User: The target is a type II toxin-antitoxin system HicA family toxin from Dehalococcoidia.

Target sequence: MTDERLIRKFLNDKTHITIDDCDRILASCGYYLKKSSGSHRGYHHKGFQPITIVQSKKTKYVKIPYVNRIIKNLRLEE

Starting nanobody, numbered sequentially along the chain: DVQLQASGGGSVQAGGSLRLSCVASQNIIDFLEMGWYRQVPGSQRERVALISGTLTFRAGSVEGRFTISRDNAKNSIYLQMNNLKPEDSAVYYCRASSDRPYWGQGTQVTVSS

Here is the predicted structure of the unmutated complex.
């Protein structure tokens, strides 16, 4: 998936964001995944607030509040 | 204190090309993102292009015509603008974001038919 298509997916198709989508967009912006226990995934970037998302074992999709948190912290709508 | 210096604006006929440059006073790897915005009088600034890490994005209105790029060694980003149209006429601003947004001075682009 191209960079532009991934951003458009976050902005326009929030119900179909996967963990892989989150990993890709955050890694592209300089975040790294820090190992977390349980269903929580923590992403870190020096000098910026960490971003945490929750992954359920029952769906591959990330819930919209977490998607919006990523959008806000990456300033994709600014 | 962050300083951004935009340059490369000018007047061209429709179909022409321009390349904008923005030089930052610090290492641009320390920004979360940088980008280009444009504004016509009486309107809000609109995002034209964005670069963050390896991620790039362009507004739909400039897709296929504009390309954003970055040179970390020169602390610069660029906007290559091809096939310019009169509706691309605006003041273009460089923006960088880290703890807060920083804006450069604008550079005027004028495209005549």
């Amino acid at each position: 998936m191209t960079d532009e298509r991934l951003i458009r997916k976050f902005l326009n198709d929030k119900t179909h964001i996967t963990i892989d989508d989150c990993d890709r967009i955050l890694a592209s912006c300089g975040y790294y995944l820090k190992k977390s226990s349980g269903s929580h995934r923590g992403y870190h970037h020096k000098g910026f607030q960490p971003i945490t998302i929750v992954q359920s074992k029952k769906t591959k999709y990330v819930k919209i509040p977490y998607v919006n948190r990523i959008i806000k912290n990456l300033r994709l709508e600014e | 204190d962050v300083q951004l210096q935009a340059s490369g604006g000018g007047s061209v006929q429709a179909g022409g090309s321009l390349r904008l440059s923005c030089v930052a006073s610090q290492n641009i790897i320390d920004f979360l993102e940088m980008g280009w915005y444009r504004q016509v009088p009486g309107s809000q600034r609109e995002r034209v292009a964005l670069i963050s890490g390896t991620l790039t994005f362009r507004a739909g209105s400039v897709e296929g015509r504009f390309t954003i790029s970055r040179d970390n060694a020169k602390n610069s980003i660029y906007l290559q603008m091809n096939n310019l149209k009169p509706e691309d006429s605006a003041v273009y601003y460089c923006r960088a974001s880290s703890d807060r947004p920083y804006w450069g001075q604008g550079t005027q682009v004028t495209v005549s038919s």

All structures and binding changes here are computed, reflecting a model's assessment of each variant's interface, and none is measured.

The binder's Ala59, in CDR2, grazes the target's Arg8. Does mutating alanine 59 to serine gain or lose affinity?

Expert: It loses predicted affinity, and the model finds no reliable binding position. So faint a contact does not explain the loss. The starting design remains the running best.

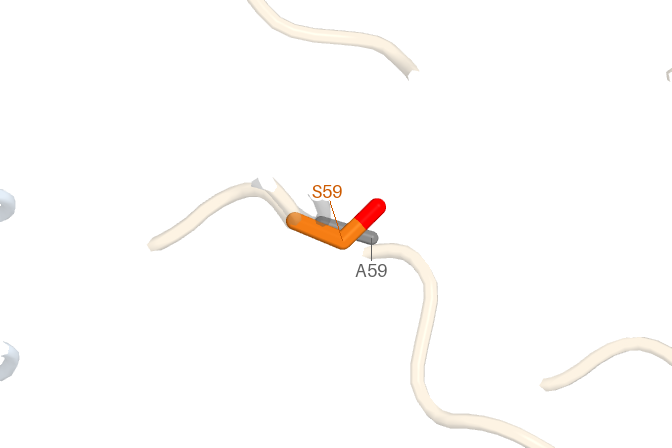
Alanine 59 to serine, with no target residue near enough to draw; close-ups show old side chains in gray, new ones in orange and target residues in blue. These views use one predicted model apiece and draw its polar contacts as dashes; only those that persist from model to model count as bonds in the text.

User: Leu55, in CDR2, rests against the target's Asp3, Ile7, Ser28 and Cys29. Should leucine 55 to isoleucine go into affinity maturation?

Expert: No, it is predicted to undermine binding and leaves the docking uncertain. Isoleucine is just as hydrophobic but branches nearer the backbone, so this patch probably selects for shape too.

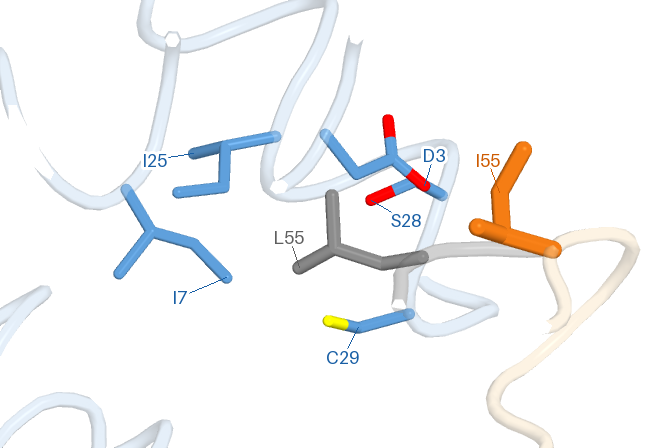
Leucine 55 to isoleucine, with target Asp3, Ile7, Ile25, Ser28 and Cys29.

User: Leu32, in CDR1, lies against the target's Phe48 and Leu74. Is the leucine 32 to glutamine mutant a poorer binder than the running best?

Expert: Yes, a poorer one in the prediction, with no dependable complex. A polar amide probably suits those greasy neighbours less well than leucine.

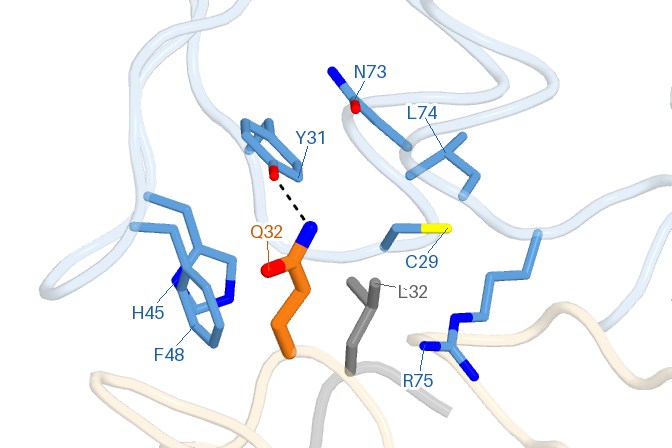
Leucine 32 to glutamine, with target residues including Phe48 and Leu74.

User: Characterise the effect of leucine 32 to phenylalanine together with glycine 53 to glutamate. Leu32 meets the target's Phe48 and Leu74, while Gly53, in CDR2, skims its Ser28.

Expert: Unfavourable: modelled binding suffers, and the nanobody cannot be placed with confidence. Either larger side chain might crowd the interface, but their effects cannot be separated.

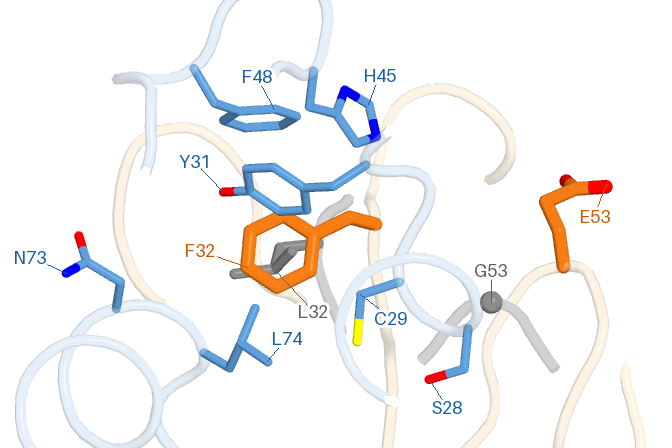
Leucine 32 to phenylalanine and glycine 53 to glutamate, with target residues including Ser28, Phe48 and Leu74.

User: Would leucine 55 to asparagine, at the contact with the target's Asp3, Ile7, Ser28 and Cys29, make a stronger or weaker candidate?

Expert: Weaker, the prediction suggests, and the binding mode is unresolved. Asparagine branches like leucine but is polar. Taken with isoleucine, this implies the site wants both leucine's shape and its hydrophobicity.

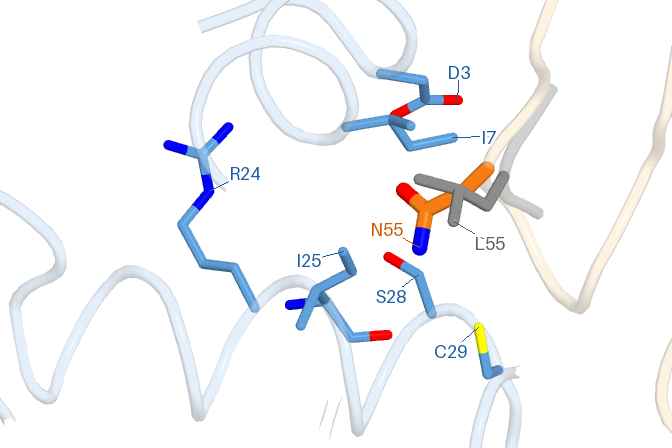
Leucine 55 to asparagine, overlaid on the earlier pose, with target residues including Ile7, Ser28 and Cys29.

User: Arg95, in CDR3, leans on the target's Glu78 and forms a salt bridge with it. Does arginine 95 to valine gain or lose affinity?

Expert: It is expected to lose affinity, and no convincing complex emerges. Short, uncharged valine cannot pair with the glutamate and may not reach it at all.

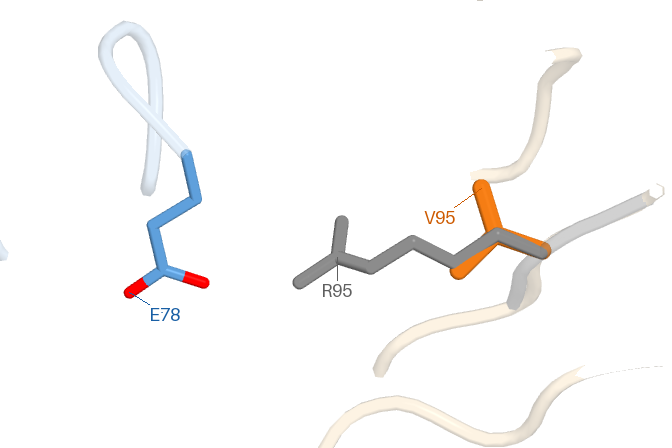
Arginine 95 to valine, overlaid on the earlier pose, with target Glu78.

User: Ser52, in CDR2, brushes the target's Ser28 and Cys29. Should serine 52 to phenylalanine go into affinity maturation?

Expert: No, it seems to undermine modelled binding, and the placement becomes doubtful. There may be too little room here for an aromatic ring.

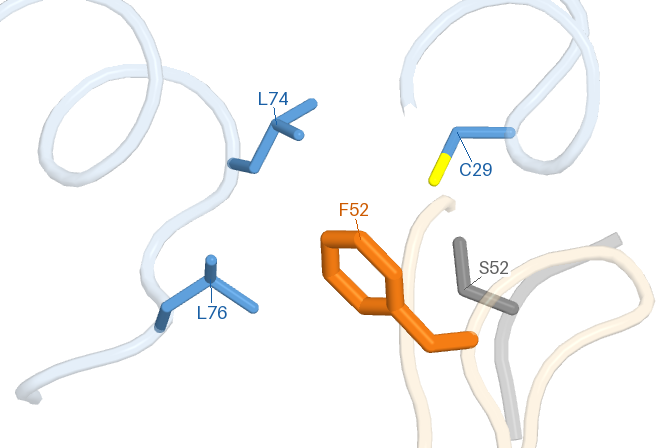
Serine 52 to phenylalanine, with target Cys29, Leu74 and Leu76.

User: Is the arginine 95 to leucine mutant, which replaces the salt-bridge partner of the target's Glu78, a poorer binder?

Expert: Yes, it is predicted to be poorer, without a trustworthy docking. Leucine is longer than valine yet also loses, suggesting that hydrophobic packing cannot replace arginine's reach and charge.

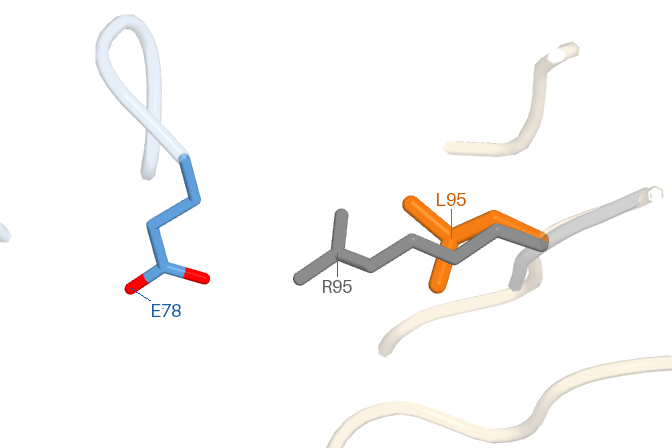
Arginine 95 to leucine, overlaid on the earlier pose, with target Glu78.

User: Arg58, in CDR2, packs and forms a salt bridge with the target's Glu4, and its backbone hydrogen-bonds to Glu4 and Arg8. Ser97, in CDR3, hydrogen-bonds to the target's Arg75. What is the effect of arginine 58 to lysine plus serine 97 to arginine?

Expert: Unfavourable: computed binding suffers, and the arrangement is uncertain. Lysine keeps the charge but changes its geometry, while Arg97 could repel the target's Arg75. Either or both may be responsible.

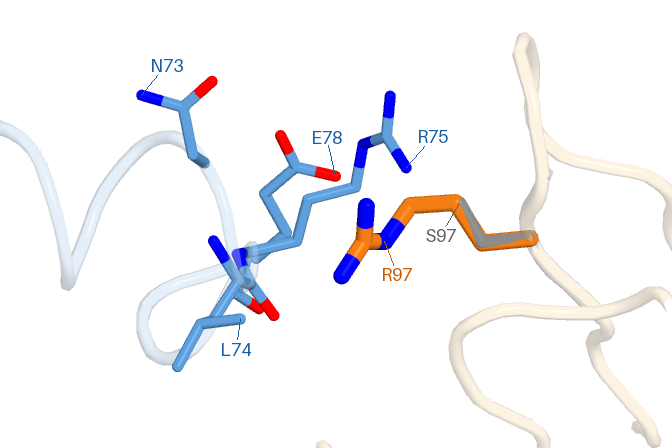
Serine 97 to arginine, overlaid on the earlier pose, with target Asn73, Leu74, Arg75 and Glu78.

User: Phe57, in CDR2, sits against the target's Glu4, Ile7 and Arg8. Would phenylalanine 57 to leucine make a stronger or weaker candidate?

Expert: Weaker, by prediction, with no secure fit. Leucine may give up the ring's packing while offering the charged neighbours nothing in return.

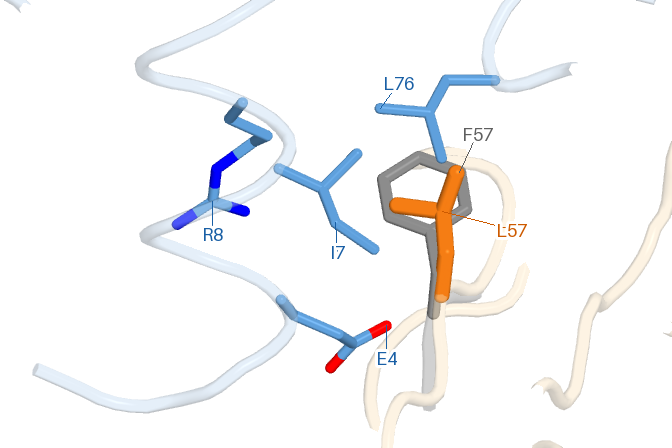
Phenylalanine 57 to leucine, with target Glu4, Ile7, Arg8 and Leu76.

User: Leu32 contacts the target's Phe48 and Leu74, and Thr56, in CDR2, lightly touches its Asp3, Glu4 and Ile7. Does leucine 32 to valine with threonine 56 to lysine gain or lose affinity?

Expert: It loses predicted affinity, and the model settles on no clear complex. Valine may fall short of the hydrophobic patch, though lysine could equally be the cause. The starting design is still the running best.

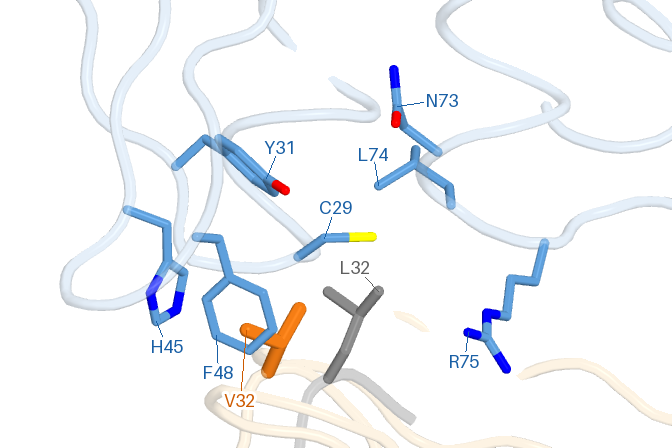
Leucine 32 to valine, with target residues including Phe48 and Leu74.

User: Glu33, in CDR1, only just reaches the target's Leu74 and Arg75. Should glutamate 33 to asparagine go into affinity maturation?

Expert: Yes, it is predicted to boost binding, and this mutant becomes the running best. Asn33 hydrogen-bonds to the backbone of the target's Leu74. The likely advantage is that its amide can donate a hydrogen bond, which a charged glutamate cannot.

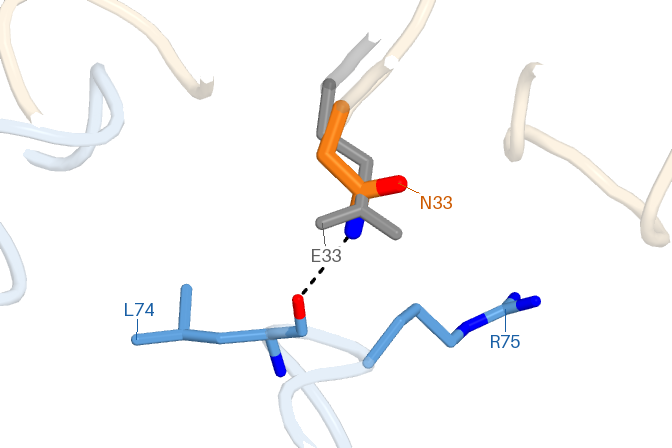
Glutamate 33 to asparagine, with target Leu74 and Arg75.

User: Thr56 grazes the target's Asp3, Glu4 and Ile7, and Phe57 now rests on its Ile7 and Arg8. Is a mutant with threonine 56 to isoleucine and phenylalanine 57 to aspartate a poorer binder than the running best?

Expert: No, it is a far better binder in the prediction, and both mutations enter the running best. Ile56 packs against the target's Thr2 and Glu4 and makes a backbone-to-backbone hydrogen bond with Asp3. Asp57 keeps the contact with Ile7 and adds a salt bridge to Arg8.

Elsewhere, the binder's Thr54 switches its backbone hydrogen bond from the target's Ser28 to Asp3, and Arg58 loses its backbone bond to Arg8. Leu55 gains contact with the target's Leu6, and Leu32 with its Arg75. CDR2 seems to settle against the target's N-terminus, helped by charge pairing, though this mutant alone cannot divide the credit.

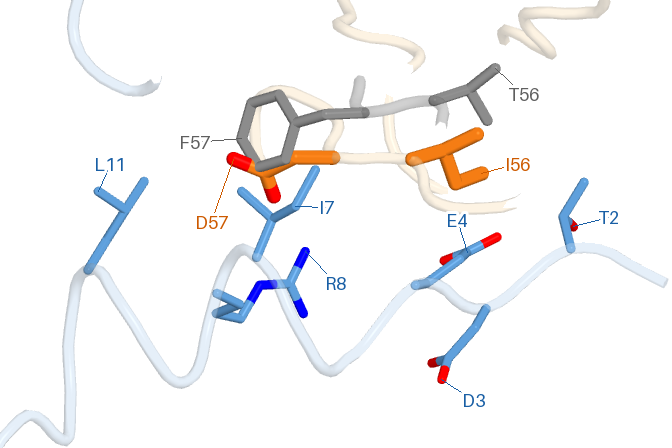
Threonine 56 to isoleucine and phenylalanine 57 to aspartate, with target residues including Thr2, Asp3, Glu4, Ile7 and Arg8.

User: Ile56 now engages the target's Thr2, Asp3 and Glu4. Characterise the effect of reverting isoleucine 56 to threonine.

Expert: Unfavourable: predicted binding suffers, so Ile56 stays. Thr56 makes only glancing contacts, and the backbone bonds from positions 54 and 56 to the target's Asp3 disappear. Asp57 also ends up near the target's like-charged Glu4. Isoleucine therefore contributes when Asp57 is present, probably by holding the loop in register.

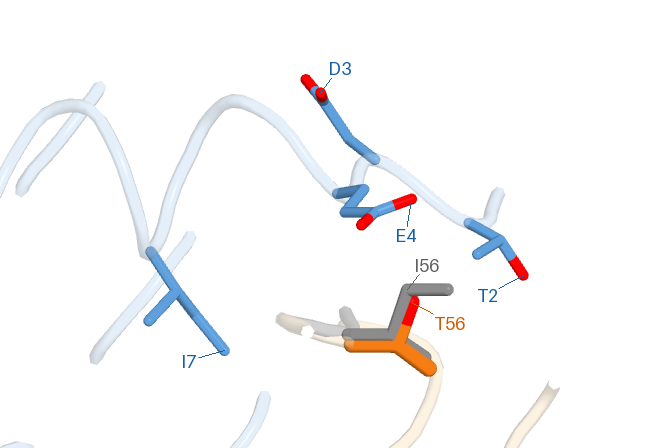
Isoleucine 56 to threonine, with target Thr2, Asp3, Glu4 and Ile7.

User: Ser52 still brushes the target's Ser28 and Cys29. Would serine 52 to alanine make a stronger or weaker candidate?

Expert: Stronger, according to the model, and it becomes the running best. Ala52 touches the same residues just as lightly, but Gly53 gains a backbone-to-backbone hydrogen bond with the target's Ser28, while Ile56 loses its packing on Thr2. Since phenylalanine lost here, a small side chain may let the loop's backbone approach the target.

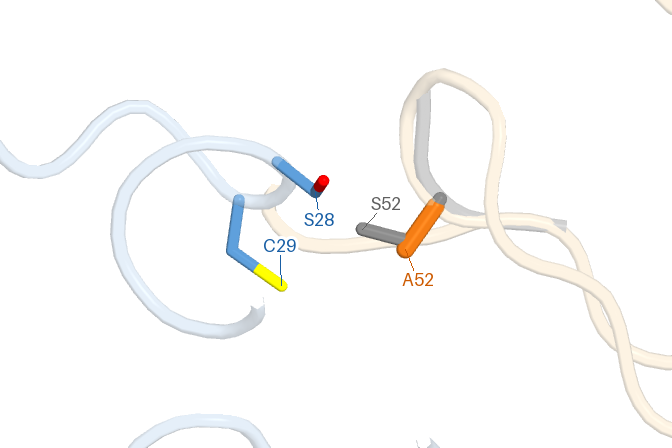
Serine 52 to alanine, with target Ser28 and Cys29.

User: Asp99, in CDR3, hydrogen-bonds through its backbone to the target's Arg75. Does aspartate 99 to serine gain or lose affinity?

Expert: Neither; predicted affinity is about the same, and the running best keeps Asp99. Ser99 makes the same backbone bond, which probably explains why the swap matters little.

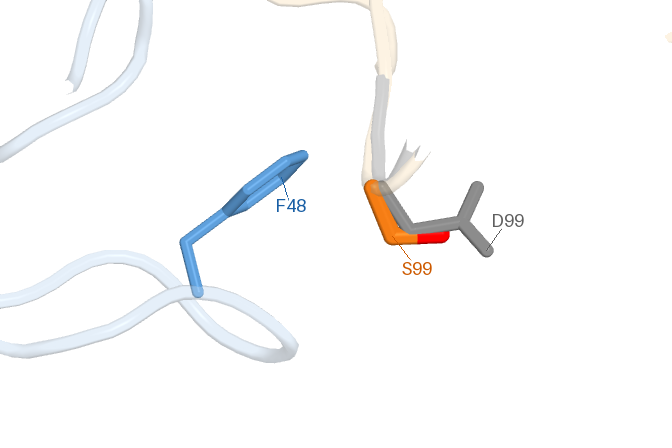
Aspartate 99 to serine, with target Phe48.

User: Which design is best overall?

Expert: The one combining glutamate 33 to asparagine, serine 52 to alanine, threonine 56 to isoleucine and phenylalanine 57 to aspartate. It is predicted to bind far better than the starting design, with a confidently modelled interface.

Its sequence is: DVQLQASGGGSVQAGGSLRLSCVASQNIIDFLNMGWYRQVPGSQRERVALIAGTLIDRAGSVEGRFTISRDNAKNSIYLQMNNLKPEDSAVYYCRASSDRPYWGQGTQVTVSS

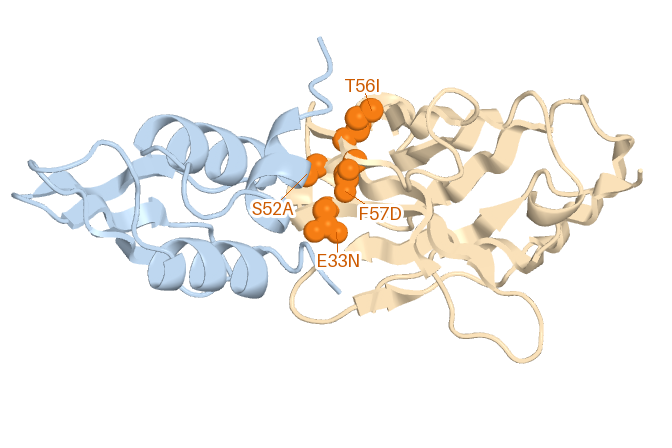
The whole final complex, with the target in pale blue, the binder in pale orange and side chains that differ from the start as orange spheres.

User: What does this target want from a binder?

Expert: The predictions favor a CDR2 fitted closely to the target's N-terminal region. Leu55 covers the target's Asp3, Leu6, Ile7, Ile25 and Ser28, while hydrophobic Ile56 supports backbone bonding to Asp3. Small Ala52 and Gly53 sit beside Ser28. Complementary charges complete this side, with the binder's Asp57 and Glu63 pairing with Arg8, and its Arg58 with Glu4.

Toward the target's C-terminus, they favor Leu32 against Phe48 and Leu74, and a hydrogen-bond donor, Asn33, for the Leu74 backbone. The CDR3 backbone at positions 98 and 99 holds the target's Arg75. Long, charged Arg95 rests on Glu78, although their salt bridge is absent from the final model.

They disfavor polar or differently branched replacements for Leu55, glutamine at 32, a bulky ring at 52, aliphatic replacements for Arg95, leucine at 57 and serine at 59. Those losses all arose in the starting design and gave uncertain complexes, so their structural explanations remain tentative.